# A minibinder against a MerR family regulator

The target is a MerR family transcriptional regulator from Arachidicoccus, or possibly one domain of it. Its binding site is a mostly helical surface, with hydrophobic side chains flanked by charged ones. The binder is a 71-residue miniprotein that meets this surface with two helices.

Target sequence: MEANNNNSIETIPVTNLCIHYKIETAFFERLESFGLINLIHQDQTPAIAVESIKEIERWIHLHYDLNINMEGLDAIAHILRRMELLQSELAKAKSRLRSMEGL

Starting binder: SESPSAFRAILRRILAKLLRFLRNSSSSGGGGSSDLPPYVSYIARKLAEEIEIEDFILENEEEEDDDDDDD

Predicted complex (target, then binder):
């Protein structure tokens, strides 16, 4: 009955992205070392989750098209993480207010 | 050894690059299937807000120094 092997996470190998965007694998390793992406090491090859593609495309374009170096990407990520935390707390507060208002 | 003014300078350089991109993208018409311009606009706003906070902190420190100078 439990014969199905469900893979709950779709991934794309980093090498496919390198070919598609004409960039080096070292770029993805640097992003990982800064904590900007999570690499999944499947069968000894690095891959990324499909749901992360849009975020990674944004890092690629910021670096290669807007000429923002890795230090700059790290600064952006730091500020965005602070904003995400604040937004999460705001959403919790809004949910509590709606519950109290009887909505 | 890193100073708050150095971090502010990094943010100002990044902001300038983001604003230049936004200005160019509206005139060049990239055909935009990308969500990059709205995302860059969001980042630019957040960096500008962060720079404003840092400027406020520095002005408060200078206000203390101004009280001790000759008048």
């Amino acid at each position: 009955m439990e014969a199905n092997n469900n893979n709950s996470i779709e991934t794309i190998p980093v090498t496919n992205l390198c070919i598609h965007y004409k960039i080096e694998t070292a770029f993805f390793e640097r992003l990982e070392s800064f904590g900007l992406i999570n690499l999944i090491h499947q069968d000894q090859t690095p891959a990324i989750a499909v749901e992360s593609i849009k975020e990674i495309e944004r890092w690629i374009h910021l670096h290669y098209d807007l000429n923002i170096n890795m230090e700059g990407l790290d600064a952006i990520a730091h500020i965005l993480r602070r904003m995400e935390l604040l937004q999460s707390e705001l959403a919790k507060a809004k949910s509590r207010l709606r519950s109290m208002e009887g909505l | 050894s890193e100073s708050p003014s150095a971090f502010r300078a990094i943010l100002r350089r990044i902001l300038a690059k983001l604003l230049r991109f936004l200005r160019n993208s509206s005139s060049s018409g990239g055909g935009g299937s990308s969500d990059l311009p709205p995302y860059v606009s969001y980042i630019a706003r957040k960096l500008a807000e962060e720079i404003e906070i840092e400027d406020f902190i520095l002005e408060n420190e200078e206000e203390e120094d101004d009280d001790d100078d000759d008048d």

All structures and changes in binding described here are computed, and none is measured. Every substitution is in the binder, and each mutant is made from and compared with the template, the best design so far.

## Helix 1 and the target's loop

What do K17N and F21Y together do to binding? In helix 1, Lys17 lies against target Asn67 and hydrogen-bonds to its backbone, while Phe21 rests on target Leu66.

Prediction: They impair it. Tyr21 still meets Leu66, but Asn17 only grazes Leu66 and Asn67. The lost hydrogen bond may contribute, though the two effects cannot be separated.

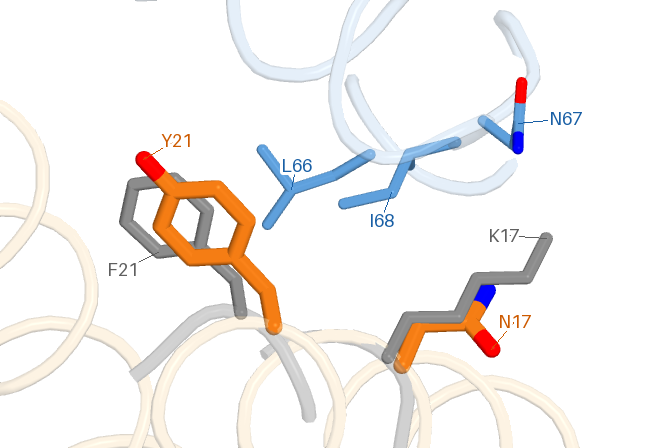
K17N and F21Y beside target Leu66, Asn67 and Ile68, with old side chains gray, new ones orange and target residues blue. Only one of the repeated predictions is pictured each time, with dashes for its possible hydrogen bonds; the description keeps to bonds found in a majority of the models.

Does K17N with Y39F retain, exceed or fall short of the template's binding? Lys17 bonds to target Asn67, and Tyr39 in helix 2 leans on target Arg58.

Prediction: It falls short. Phe39 keeps Arg58 and adds target Leu62, but the shorter Asn17 again makes no hydrogen bond, a possible cost.

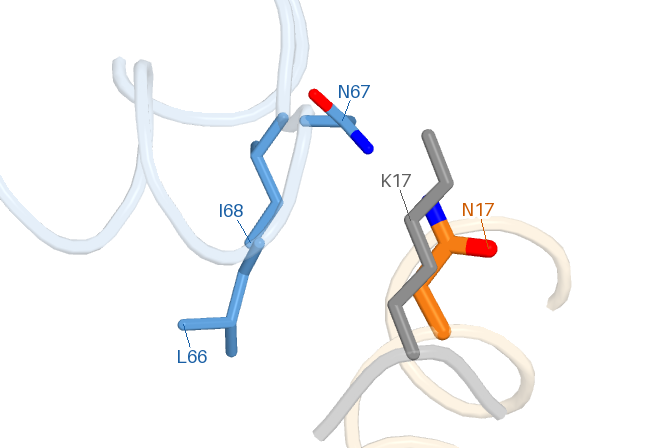
K17N near target Leu66, Asn67 and Ile68.

Does I10L give better affinity? Ile10 in helix 1 only brushes target Ala75.

Prediction: Yes, and the mutant becomes the template. Leu10 settles against target Glu71 and Ala75, and binder Ile43 gains contact with target Leu62. Leucine branches farther from the backbone and suits helices, which may improve the fit.

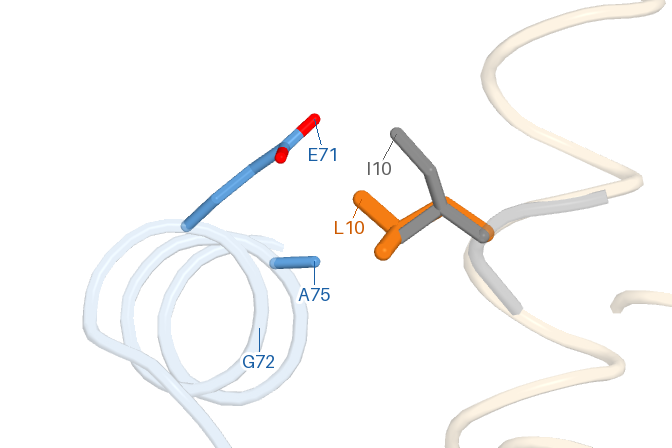
I10L with target Glu71, Gly72 and Ala75.

## The hydrophobic faces of both helices

Are I43W and E50Q likely to harm binding? In helix 2, Ile43 contacts target Leu62 and Ile76, while Glu50 lies on target Ile79 and forms a salt bridge with target Arg82.

Prediction: Yes, severely, and no reliable bound structure emerges. Tryptophan may crowd the interface, and neutral glutamine cannot form the salt bridge. Either could be responsible.

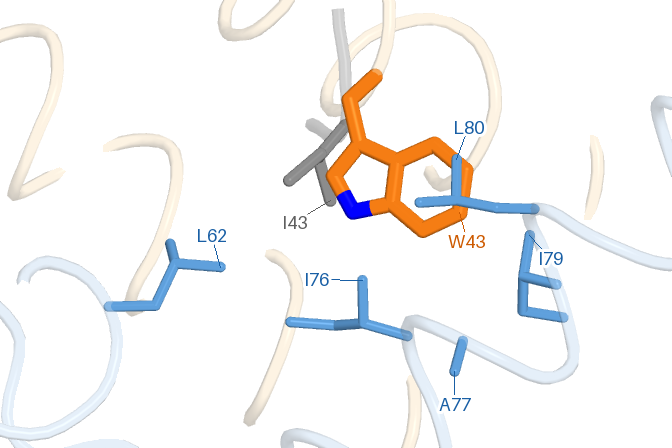
I43W laid onto the template's pose, near target Leu62, Ile76, Ile79 and Leu80.

What does F21I do to binding? The ring of Phe21 covers target Leu66.

Prediction: It greatly impairs binding, leaving the binder's placement uncertain. Isoleucine is hydrophobic too, so the ring's reach or flat shape probably matters.

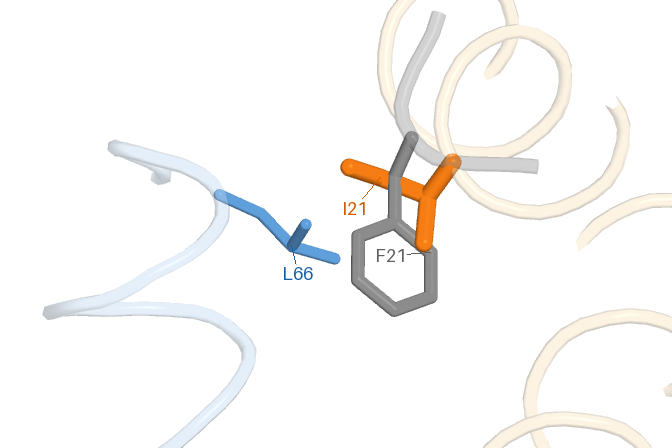
F21I beside target Leu66.

How does the E2Q, L18G mutant compare with the template? Glu2, in the opening loop, has no consistent target contact. Leu18 in helix 1 lightly touches target Leu62, Leu66 and Ile68.

Prediction: It falls far short, with no dependable pose. L18G is the likelier cause, since glycine removes hydrophobic bulk and destabilizes helices, but it is not tested alone.

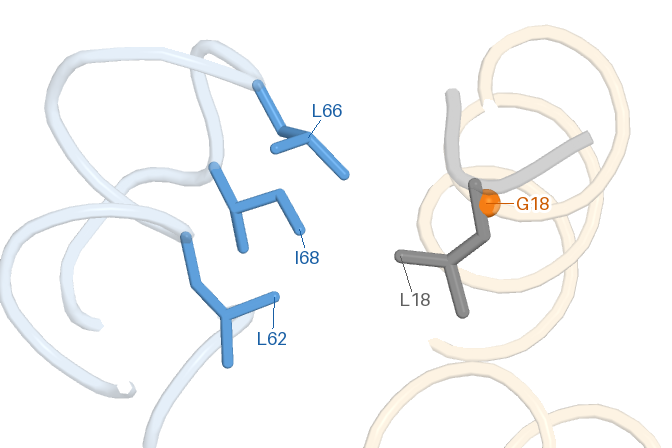
L18G laid onto the template's pose, near target Leu62, Leu66 and Ile68.

Do F7W and F21L improve affinity? In helix 1, Phe7 sits against target Ile79, and Phe21 against target Leu66.

Prediction: No, affinity is much poorer and the complex is not reliably modelled. Losing the ring at 21 echoes F21I, though the larger tryptophan may also interfere.

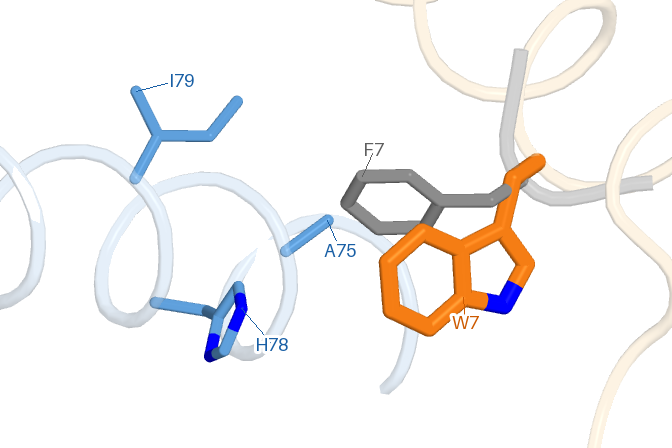
F7W near target Ala75, His78 and Ile79.

Is L36F with L47V likely to be harmful? In helix 2, Leu36 contacts target His61, and Leu47 contacts target Ile79.

Prediction: No, it is likely beneficial, and both substitutions enter the template. Phe36 spreads across target Arg58, His61, Leu62 and Leu66, while Val47 scarcely reaches Ile79. The broad ring plausibly supplies the gain, although neither change is isolated.

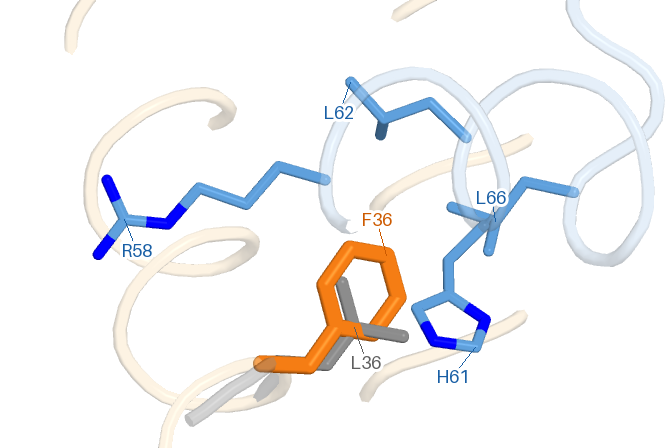
L36F with target Arg58, His61, Leu62 and Leu66.

What do F7Y and K46L do to binding? Phe7 now just grazes target Ala75 and His78, and Lys46 in helix 2 lies on target Met83.

Prediction: They enhance it, and both are carried forward. Tyr7 lightly touches target Ala75, His78 and Ile79, while Leu46 nestles against Ile79 and Met83. Leucine should suit these nonpolar neighbors better than charged lysine, but the gain belongs to the pair.

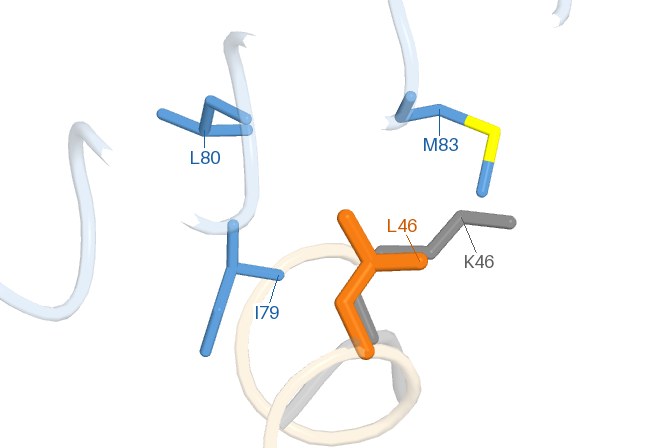
K46L with target Ile79, Leu80 and Met83.

## Around binder positions 11 and 17

Does L11I with K17R match the template's binding? Leu11 in helix 1 skims target Ala75 and Ile79. Lys17 bonds to the backbone of target Asn67 and lies along Asn67 and Ile68.

Prediction: It falls far short, with no trustworthy pose. Both substitutions preserve chemical character, so shape may be at fault, but this pair cannot show where.

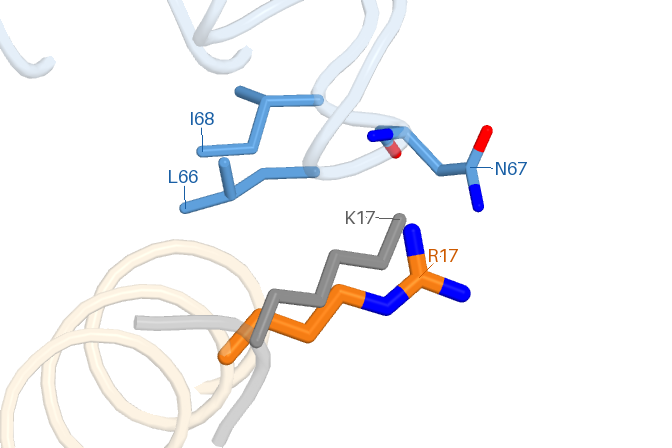
K17R laid onto the template's pose, near target Leu66, Asn67 and Ile68.

Do K17N and I53E give better affinity? Lys17 engages target Asn67 and Ile68, whereas Ile53 in helix 2 has no lasting target contact.

Prediction: No, much poorer affinity, and the binder's position is unresolved. Besides any cost at 17, glutamate at 53 might disturb the binder's own fold.

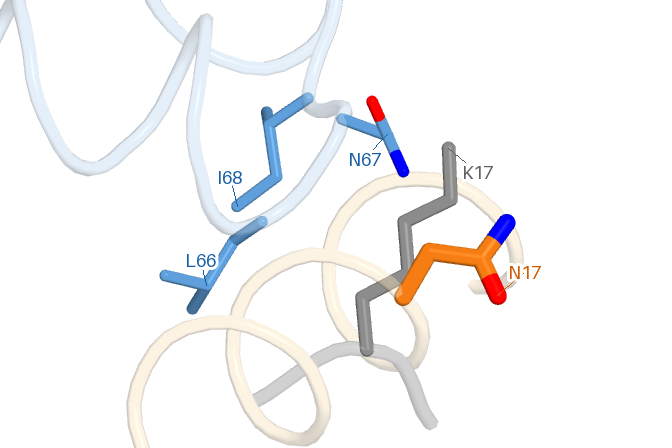
K17N laid onto the template's pose, near target Leu66, Asn67 and Ile68.

Is K17N likely to be harmful alongside S41A? Lys17 makes its bond to target Asn67, and Ser41 in helix 2 has no regular target partner.

Prediction: No, the pair is likely neutral, and the template stays. Asn17 here hydrogen-bonds to the backbone of target Leu66 and Asn67, and binder Leu18 gains contact with target Ile68. Ala41 stays off the target. Asparagine may be tolerable when it finds backbone partners.

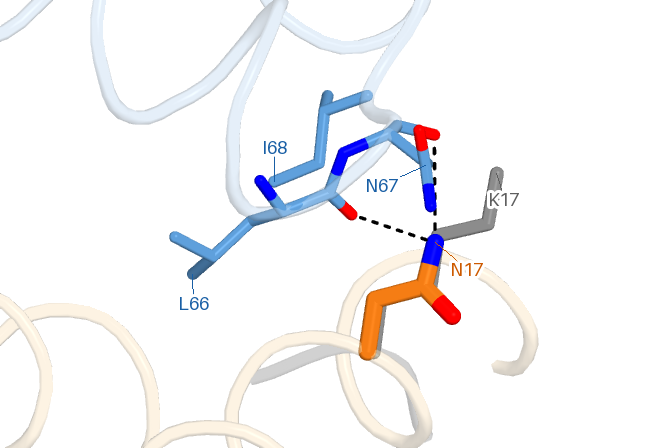
K17N with target Leu66, Asn67 and Ile68.

What does L11I alone do to binding? Leu11 makes only glancing contact with target Ala75 and Ile79.

Prediction: It sharply impairs binding, and no convincing complex forms. Such light contacts do not explain this, though branching near the backbone may upset the binder's helix packing. L11I could therefore account for the earlier loss with K17R.

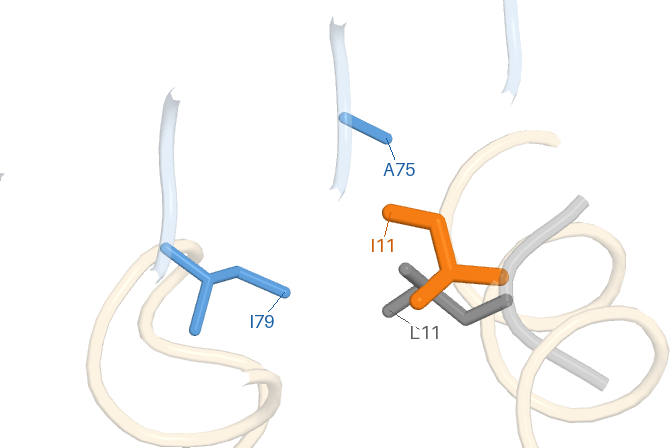
L11I laid onto the template's pose, near target Ala75 and Ile79.

## The edges of the interface

How does F21Y with E50N compare with the template? Phe21 rests on target Leu66, while Glu50 touches target Ile79 and pairs with target Arg82.

Prediction: It falls far short, and its pose is uncertain. The mutant adds a hydroxyl at one edge and removes a charge at the other, and either might matter.

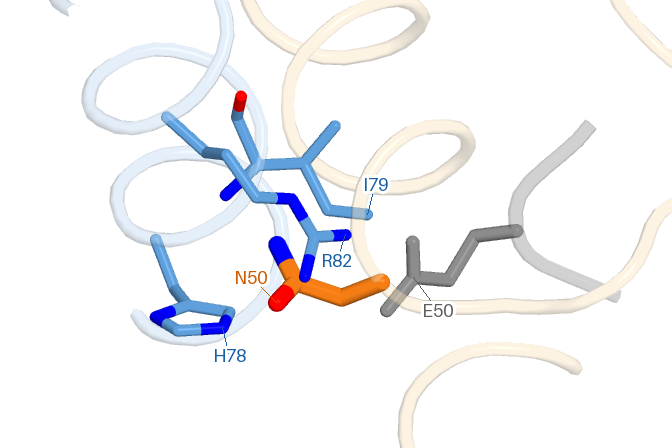
E50N laid onto the template's pose, near target His78, Ile79 and Arg82.

Does E50N alone improve affinity? It replaces the glutamate that meets target Ile79 and Arg82.

Prediction: No, affinity is far poorer, again without a reliable pose. Shorter, uncharged asparagine probably forfeits both the salt bridge and the packing. It is enough to explain the preceding loss.

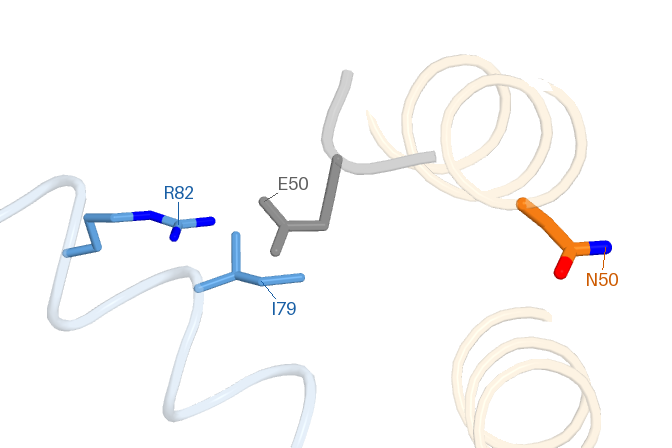
E50N laid onto the template's pose, near target Ile79 and Arg82.

Are F21Y and D55E likely to be harmful? Phe21 contacts target Leu66, and Asp55 in helix 2 has no stable target contact.

Prediction: No, they are likely neutral, and neither is kept. Tyr21 holds on to Leu66 and Glu55 stays clear of the target, suggesting that a hydroxyl is acceptable while the ring remains seated.

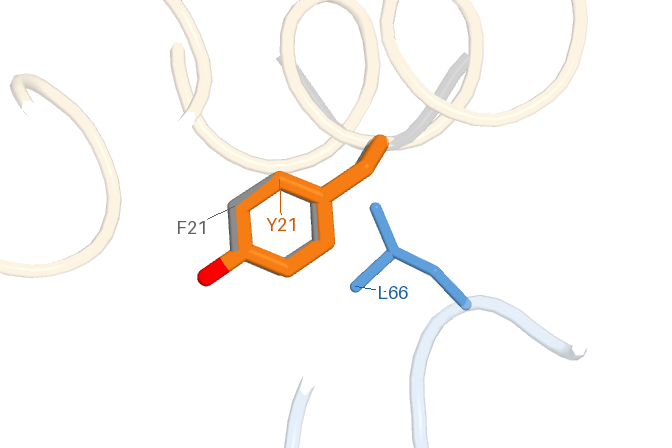
F21Y beside target Leu66.

What do K17N and F21Y do in the present template? Lys17 engages target Asn67 and Ile68, and Phe21 covers target Leu66.

Prediction: They greatly impair binding. The binder shifts, neither new residue keeps a consistent target contact, and binder Asp35 loses its salt bridge to target Lys54. Each substitution is tolerated in another pairing, so altering both neighboring anchors may be too much.

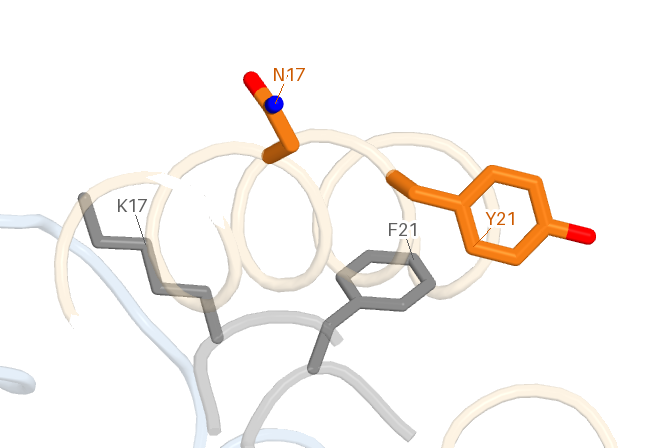
K17N and F21Y, with the old binder laid onto the new pose and no target residue close enough to draw.

Does E2R with G32Y retain, exceed or fall short of the template's binding? Glu2 and Gly32 both sit in loops, without persistent target contacts.

Prediction: It retains about the same binding, so the template stands. Arg2 grazes target Glu71, while Tyr32 lies against target His61 and Asp65 and hydrogen-bonds to Asp65. Ordering a flexible loop may cost as much as these contacts provide.

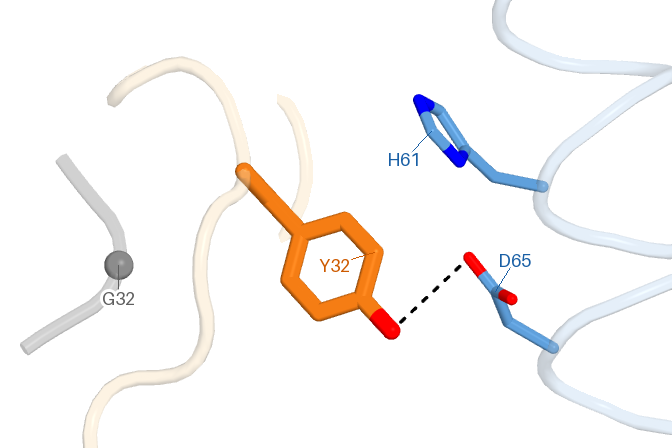
G32Y near target His61 and Asp65, with the old binder laid onto the new pose.

## What this target wants from a binder

The best design carries F7Y, I10L, L36F, K46L and L47V. It is predicted to bind far better than the starting binder, with a confidently modelled interface.

Final binder: SESPSAYRALLRRILAKLLRFLRNSSSSGGGGSSDFPPYVSYIARLVAEEIEIEDFILENEEEEDDDDDDD

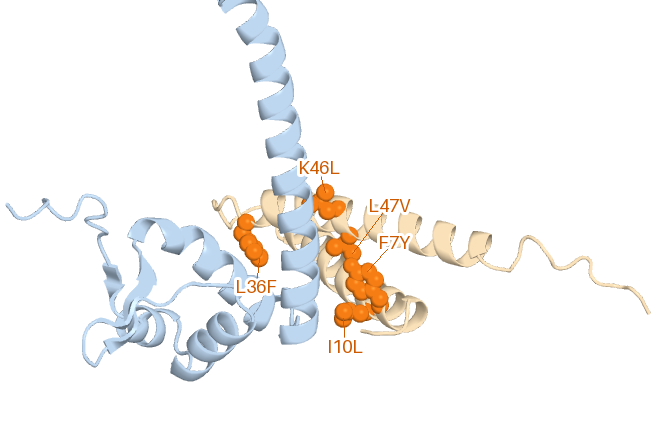
The final complex, with the target pale blue, the binder pale orange and side chains that differ from the start as orange spheres.

The predictions favor a continuous hydrophobic face across both binder helices. On helix 1, that means Leu10 by target Glu71, Ile14 on Gly72 and Ile76, and an aromatic ring at 21 on Leu66. On helix 2, it means Phe36 across target Arg58, His61, Leu62 and Leu66, and Leu46 on Ile79 and Met83, though each arrives with a second substitution. Binder Tyr39, Val40 and Ile43 complete the face against target Arg58, Leu66 and Ile76, respectively.

At the rim, the predictions favor binder Lys17 bonding to the backbone of target Asn67, and an acidic side chain at 50 that reaches target Arg82. Binder Asp35 also pairs with target Lys54.

They disfavor isoleucine at 11 or 21, asparagine at 50, and K17N combined with F21Y. Glycine at 18 and tryptophan at 7 or 43 are suspect, but appear only in double mutants. Extra loop contacts bring no clear predicted gain, while a lightly touching residue such as Leu11 can be very sensitive to change.